Mutating a nanobody against an HTH cro/C1-type domain-containing protein

The surface of a small helical protein poses a mixed chemical problem: acidic, basic and nonpolar side chains lie close together, and a partner must cover the greasy ones while accommodating the charges. The target here is an HTH cro/C1-type domain-containing protein, possibly a single domain of it, and the binder is a nanobody. All structures are computed, and every outcome is judged from their interfaces rather than measured.

Target sequence: MNEAIKTAIDFVGSQARLGKACGVSQAAVGKWLNGKAKPSPEKVPLIVKATKGLVKNYELRPDLPNLFRKPRSAA

Starting nanobody: QVKLEESGGGSVQAGGSLRLSCAASGHLSSNYIMGWFRQVPGKEREGVARIHRPSDITWYADSVRDRFTISQDNAKNTVYLQMNSLKLEDTAIYYCTLKHISRSSGGDDPRVWGQGTQVTVSS

In silico complex, binder last:
């Protein structure tokens, strides 16, 4: 299960609602949730926007660090 | 074992206002989403508003945007829903919810539901 996608679904209310925000079907969001597909790089910013920044781009695609860089924290 | 105590429901004429409260108690993390769903009998529950602790990031359904305001008092683990300009279609049972944000790979992340409070808007 994809934890970042689960957080996004919980925040917006349902898989269907996240799908609507990203221009994809509920089934596509289900595949993201279950790890059967990854959100494409073009959908990542839409997920971030739908969650108002609660979910970060680097959490959605940690496999693409050159595209979605995780900020270094001093602590 | 989280418990939710809801209050503030009742009857009001269209155009009026109500304020709902929901206090959470029990074993709470510092990272959760609280908010409200509502249900008209015979229809599915729908999300109304949510707020994230600790960020204060909020979400609103389109049907209530600009009329309802969610806020929180983190010292009391309490959320408030200020409902203004109420319409007949806002009549529903309003359920407070809480969802811990889990980082575990186990997916064990149960949503907690309040018992619901009736809001009735009359003409």
């Amino acid at each position: 299960m994809n934890e970042a996608i689960k957080t996004a679904i919980d925040f917006v209310g349902s898989q269907a609602r996240l799908g609507k925000a990203c221009g994809v079907s509920q089934a596509a969001v289900g595949k993201w949730l279950n790890g059967k597909a990854k959100p494409s790089p073009e959908k990542v910013p839409l997920i971030v926007k739908a969650t108002k920044g609660l979910v970060k781009n680097y959490e959605l695609r940690p496999d693409l660090p050159n595209l979605f860089r995780k900020p270094r924290s001093a602590a | 074992q989280v418990k939710l105590e809801e209050s503030g429901g009742g009857s009001v004429q269209a155009g009026g206002s109500l304020r709902l409260s929901c206090a959470a108690s029990g074993h709470l993390s510092s990272n959760y989403i609280m908010g409200w769903f509502r249900q008209v009998p015979g229809k599915e529950r729908e999300g109304v508003a949510r707020i994230h602790r600790p960020s204060d990031i909020t979400w609103y359904a389109d049907s209530v945007r600009d009329r309802f305001t969610i806020s929180q008092d983190n010292a009391k683990n309490t959320v408030y829903l200020q409902m203004n300009s109420l319409k007949l279609e806002d009549t529903a049972i309003y359920y407070c919810t809480l969802k811990h944000i889990s980082r575990s790979s186990g997916g064990d992340d149960p949503r907690v539901w309040g018992q619901g409070t009736q809001v009735t808007v009359s003409s």

Numbering is sequential along each chain and follows no antibody scheme. Mutations are always in the binder, and each variant is compared with the parent sequence, the best design so far. The starting nanobody has no reliably predicted position on the target.

The first variant combines R50K, H52Y and W59Y in CDR2, where the original contacts are unknown. Here the mutations lower predicted binding. Each preserves a charge or a ring, but the variant's placement is also uncertain, so no contact explains the loss.

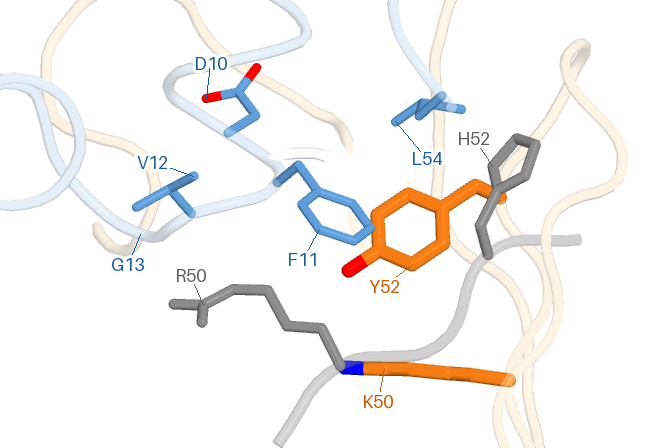
H52Y and R50K near target D10, F11, V12 and L54, with old side chains gray, new ones orange and target residues blue. These views use one predicted model apiece and draw its polar contacts as dashes; the description keeps to bonds found in a majority of the models.

Next come I33T in CDR1 and S104R in CDR3, again at positions without known partners. The change seems to hurt predicted binding. No dependable pose emerges to show whether the lost nonpolar surface or the added charge matters.

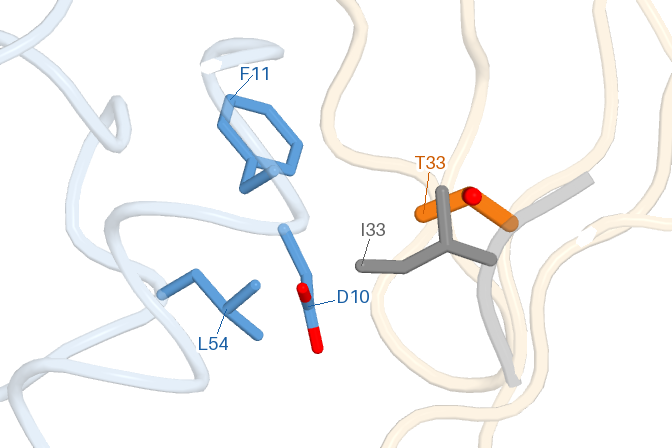
I33T with target D10, F11 and L54.

S105A and G107A alter two small CDR3 residues whose contacts are likewise undefined. When they are introduced, the modelled complex is about as tight as before. Its geometry remains unresolved, and the parent sequence is retained.

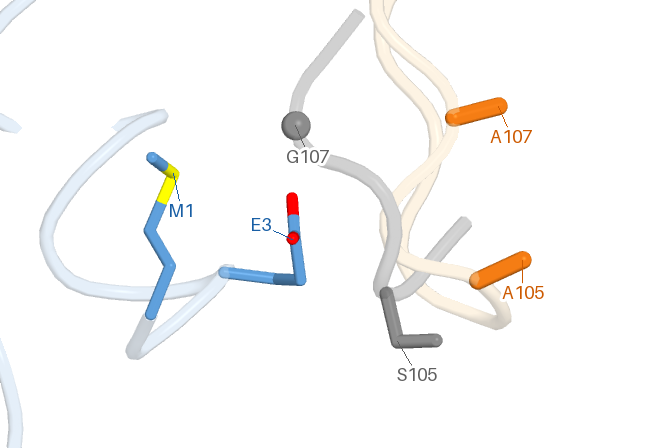
S105A and G107A with target M1 and E3.

R103D reverses a charge in CDR3 that has no assigned partner. If it is made, the binder is expected to bind worse. The pose stays uncertain, but this lone mutation suggests that arginine suits the position better than an acid.

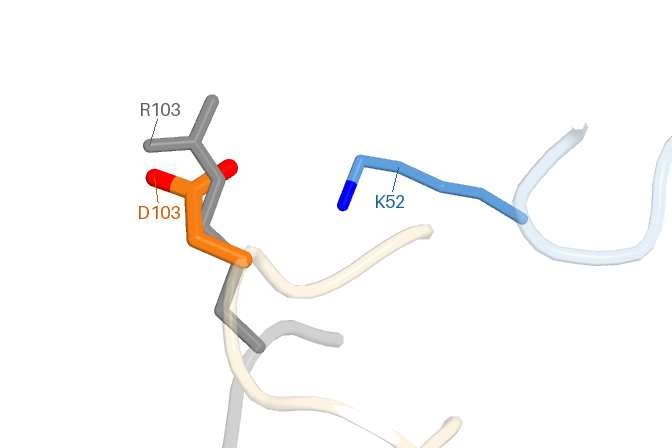
R103D with target K52, the old binder laid onto the new pose.

R50F and I57H put rings at two CDR2 positions whose contacts cannot yet be read. Once they are made, the binder is predicted to grip more loosely than the parent sequence. No trustworthy structure explains why.

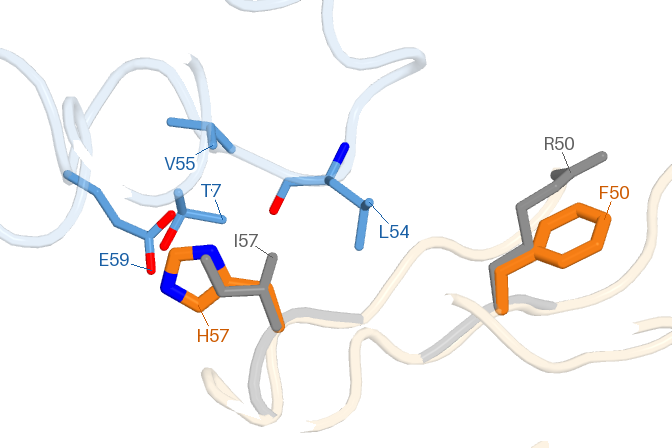
I57H and R50F with target T7, L54, V55 and E59, the old binder laid onto the new pose.

S102L and D109W replace two polar CDR3 residues, neither with a known partner. Here the mutations raise predicted binding, and the variant becomes the parent sequence. A pose can now be read, although neither new side chain touches the target consistently. They may act indirectly, perhaps by shaping the loop.

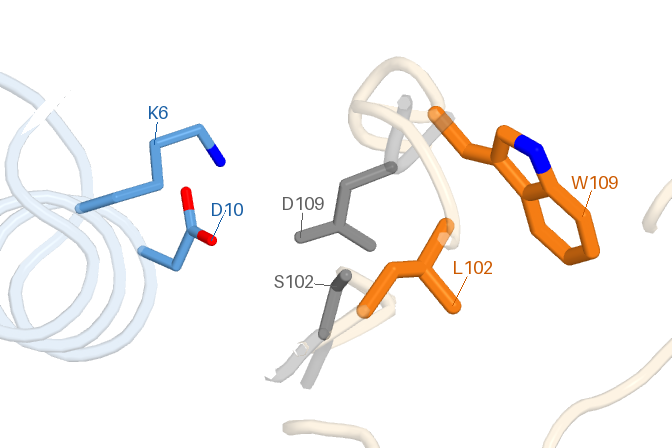
S102L and D109W with target K6 and D10.

The following variant carries I33F, T58A and L102Y. Binder I33 rests on target D10 and F11, T58 grazes target K52, and L102 has no lasting contact. The change seems to help predicted binding, and all three are kept. F33 adds target L54 to the old contacts, the A58 backbone hydrogen-bonds to target K52, and Y102 brushes target E3. The pose shifts, so that binder R45 loses a backbone hydrogen bond to target R17 and binder R50 loses its packing and hydrogen bond with target V12. A ring spanning target F11 and L54 plausibly buries more nonpolar surface, but its share of the gain is not isolated.

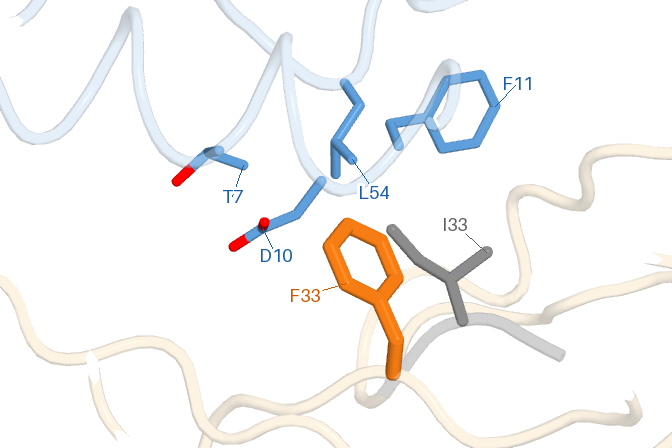
I33F with target T7, D10, F11 and L54.

S104Y and G107K enlarge two CDR3 residues that make no regular contact. When they are introduced, the modelled complex is tighter, and both are carried forward. Neither engages the target steadily, but binder Y102 now lies against target M1, which suggests a repositioned loop.

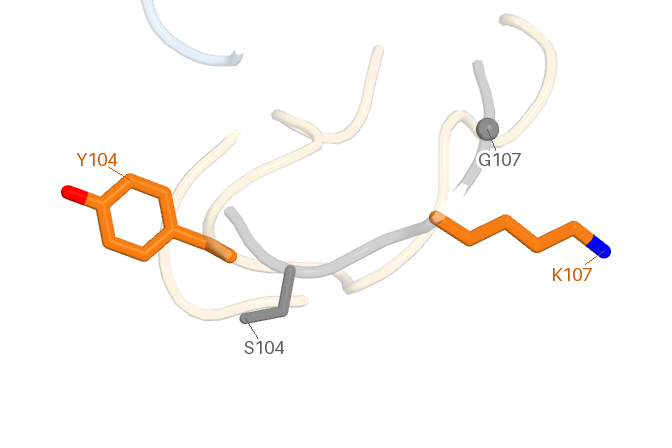
G107K and S104Y, the old binder laid onto the new pose, with no target residue close enough to draw.

I57Q, A58G and K99T are made together. Binder I57 sits against target F11, K52 and L54, A58 makes its backbone bond to target K52, and CDR3 residue K99 touches target D10 near the like charge of target K6. With these mutations, the binder is expected to bind far worse, and its pose becomes unreliable. A polar amide on a greasy patch and a more flexible backbone beside it are both plausible costs, though K99T may also contribute.

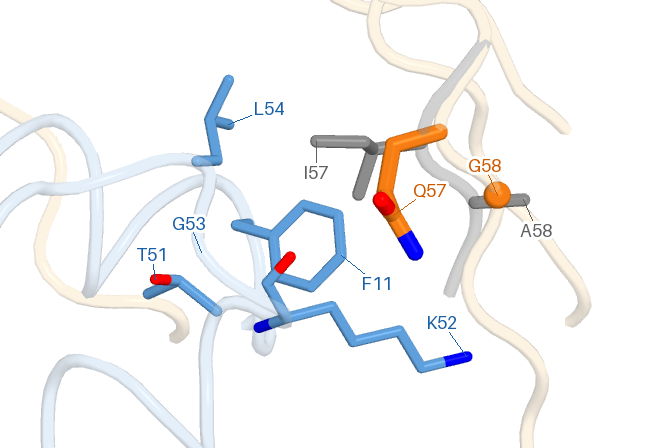
I57Q and A58G with target F11, K52 and L54, the variant laid onto the earlier design's pose.

R103D is now paired with W109S. In the parent sequence, R103 forms a salt bridge with target E59, while W109 has no stable partner. Once both are made, the predicted grip is far looser. Neither replacement holds a contact. Binder I101 gains a backbone hydrogen bond to target K6 and Y102 packs there too, but binder W59 leaves target V12, and framework R65 moves away from the like charge of target K52. The lost salt bridge is a likely cost, consistent with R103D alone, although removing the tryptophan may matter too.

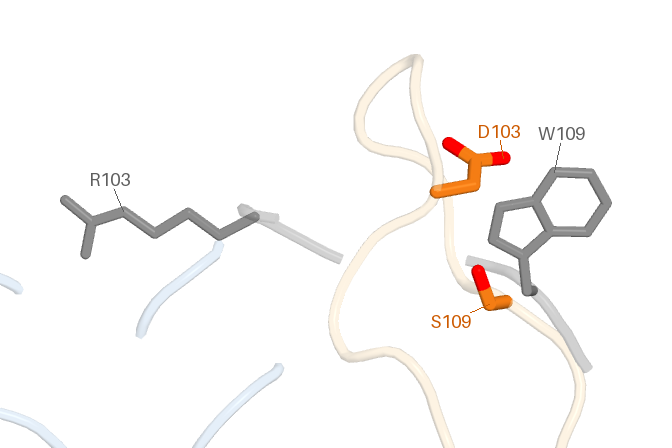
R103D and W109S, the old binder laid onto the new pose, with no target residue close enough to draw.

I101L and Y104S alter a CDR3 residue that skims target T7 and another without a steady contact. Here the mutations lower predicted binding. Yet L101 packs more fully on target T7, S104 just reaches target E3, and binder D108 no longer crowds the like charge of target D10. These contacts do not explain the decline.

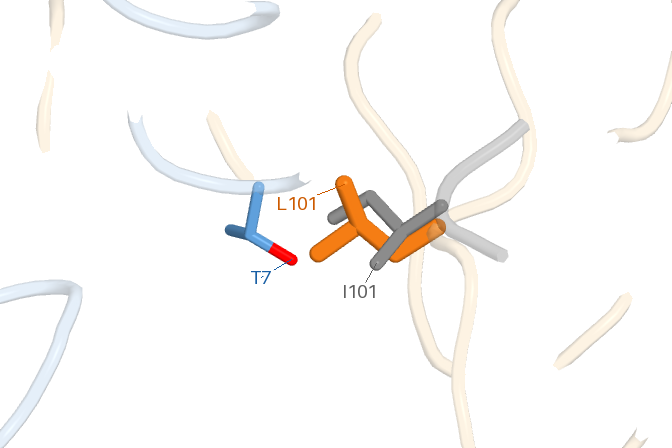
I101L with target T7.

R53S removes a CDR2 arginine that has no persistent contact. The change seems to help predicted binding and is kept. Serine makes no steady contact either, so the benefit is presumably indirect, perhaps from shedding an unpaired positive charge near a basic target.

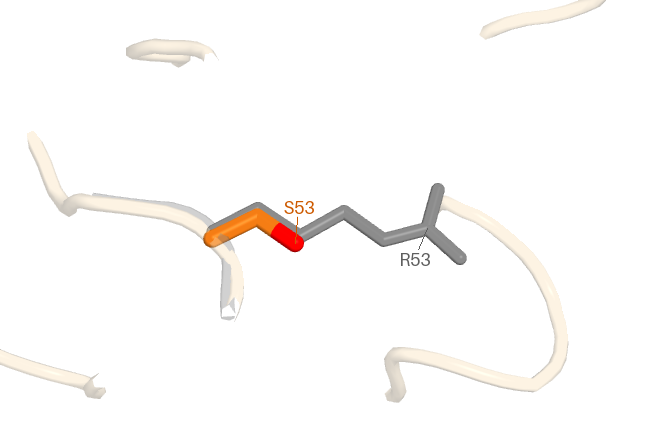
R53S, with no target residue close enough to draw.

F33L, W59K and D108S change three contacting residues. Binder F33 covers target D10, F11 and L54, W59 lies on target F11 and V12, and D108 packs and forms a salt bridge with target K6, close to the like charge of target D10. When the mutations are introduced, the modelled complex is far weaker and has no dependable pose. Two rings and an ion pair disappear together, and any of them could be responsible.

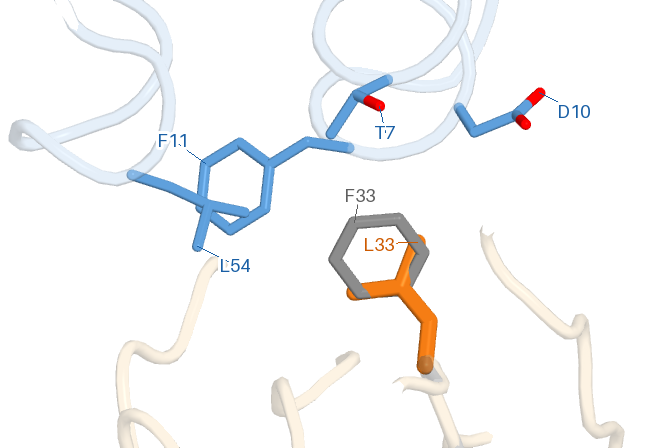
F33L with target T7, D10, F11 and L54, the variant laid onto the earlier design's pose.

H52I and K99P replace the histidine resting on target L54 and the lysine touching target D10. If they are made, the binder is expected to bind far worse. Its placement is no longer clear. Proline may distort the base of CDR3, and branched isoleucine may fit poorly where a flat ring sat.

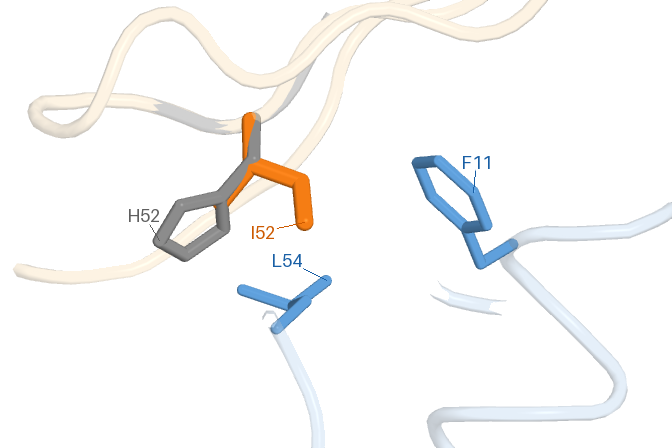
H52I with target F11 and L54, the variant laid onto the earlier design's pose.

R50K and I57A affect two residues that converge on target F11. Binder R50 packs against it and hydrogen-bonds to its backbone, while I57 contacts both it and target L54. Once they are made, the predicted grip is far looser, and the pose is uncertain. Lysine keeps the charge but probably cannot reproduce arginine's bonding geometry, and alanine offers little surface for packing.

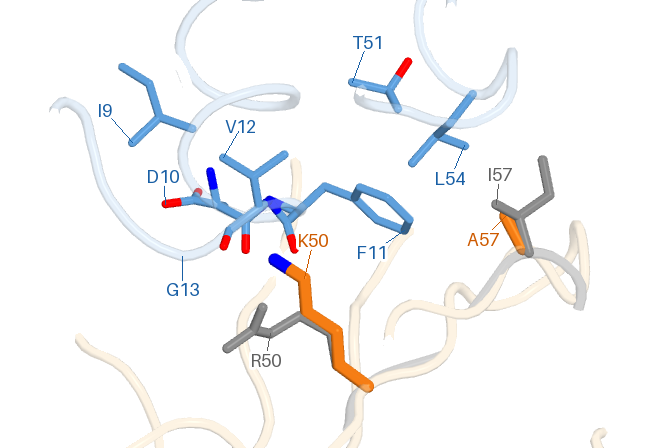
R50K and I57A with target F11, V12 and L54, the variant laid onto the earlier design's pose.

F33M and K99L revisit the ring on target D10, F11 and L54 and the lysine between target K6 and D10. Here the mutations lower predicted binding. M33 keeps target D10 and F11 but misses L54, while L99 still touches target D10. Binder I101 gains packing on target T7, but Y102 loses target M1 and E3. The like-charge pairings of binder positions 99 and 108 vanish, so relieving them apparently cannot offset the lost packing.

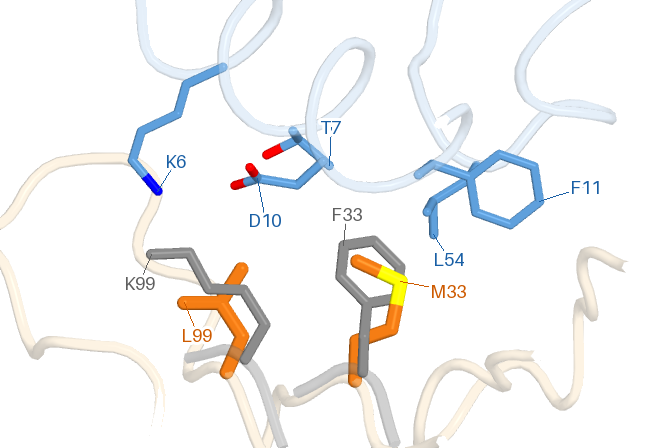
F33M and K99L with target K6, D10, F11 and L54.

H52Y and A58F enlarge the residue on target L54 and the one whose backbone bonds to target K52. The change seems to hurt predicted binding greatly, and no reliable pose remains. Crowding at this edge of the interface is a possible cause.

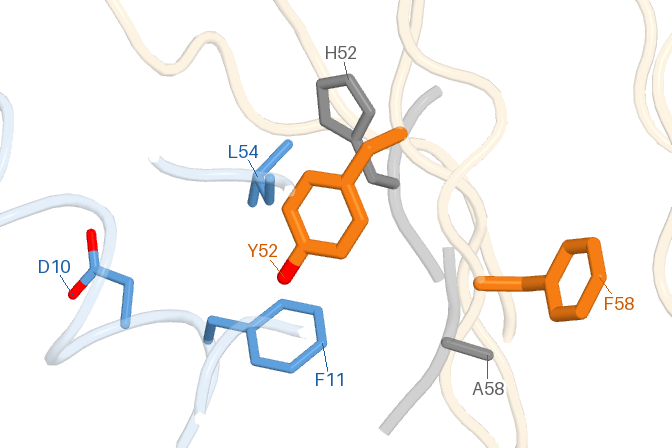
H52Y and A58F with target D10, F11 and L54.

The best design overall is the parent sequence established by R53S, carrying I33F, R53S, T58A, S102Y, S104Y, G107K and D109W. It is predicted to bind far better than the start, with a confidently modelled interface.

Final sequence: QVKLEESGGGSVQAGGSLRLSCAASGHLSSNYFMGWFRQVPGKEREGVARIHSPSDIAWYADSVRDRFTISQDNAKNTVYLQMNSLKLEDTAIYYCTLKHIYRYSGKDWPRVWGQGTQVTVSS

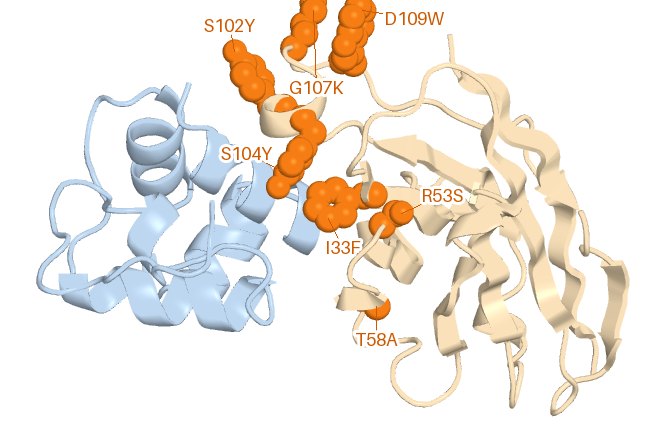
The whole final complex, with the target pale blue, the binder pale orange and side chains that differ from the start as orange spheres.

The predictions favor a binder that covers target F11, V12 and L54 with rings at positions 33 and 59, isoleucine at 57 and histidine at 52. Arginine at binder position 50 bonds to the backbone of target F11, and a small alanine at 58 accompanies the backbone bond to target K52. Along the target's first helix, they favor binder K99 against D10, an acid at 108 paired with K6, and Y102 against M1 and E3. Position 103 prefers arginine to aspartate, though its modelled partner varies, being target E3 in the final complex. Away from direct contact, serine is preferred to arginine at 53.

The predictions disfavor shrinking or polarizing the side chains on the nonpolar patch, enlarging 52 and 58 together, and replacing R50 or K99. Because most mutations come in groups, these preferences are less certain for any one position than for the combinations tried.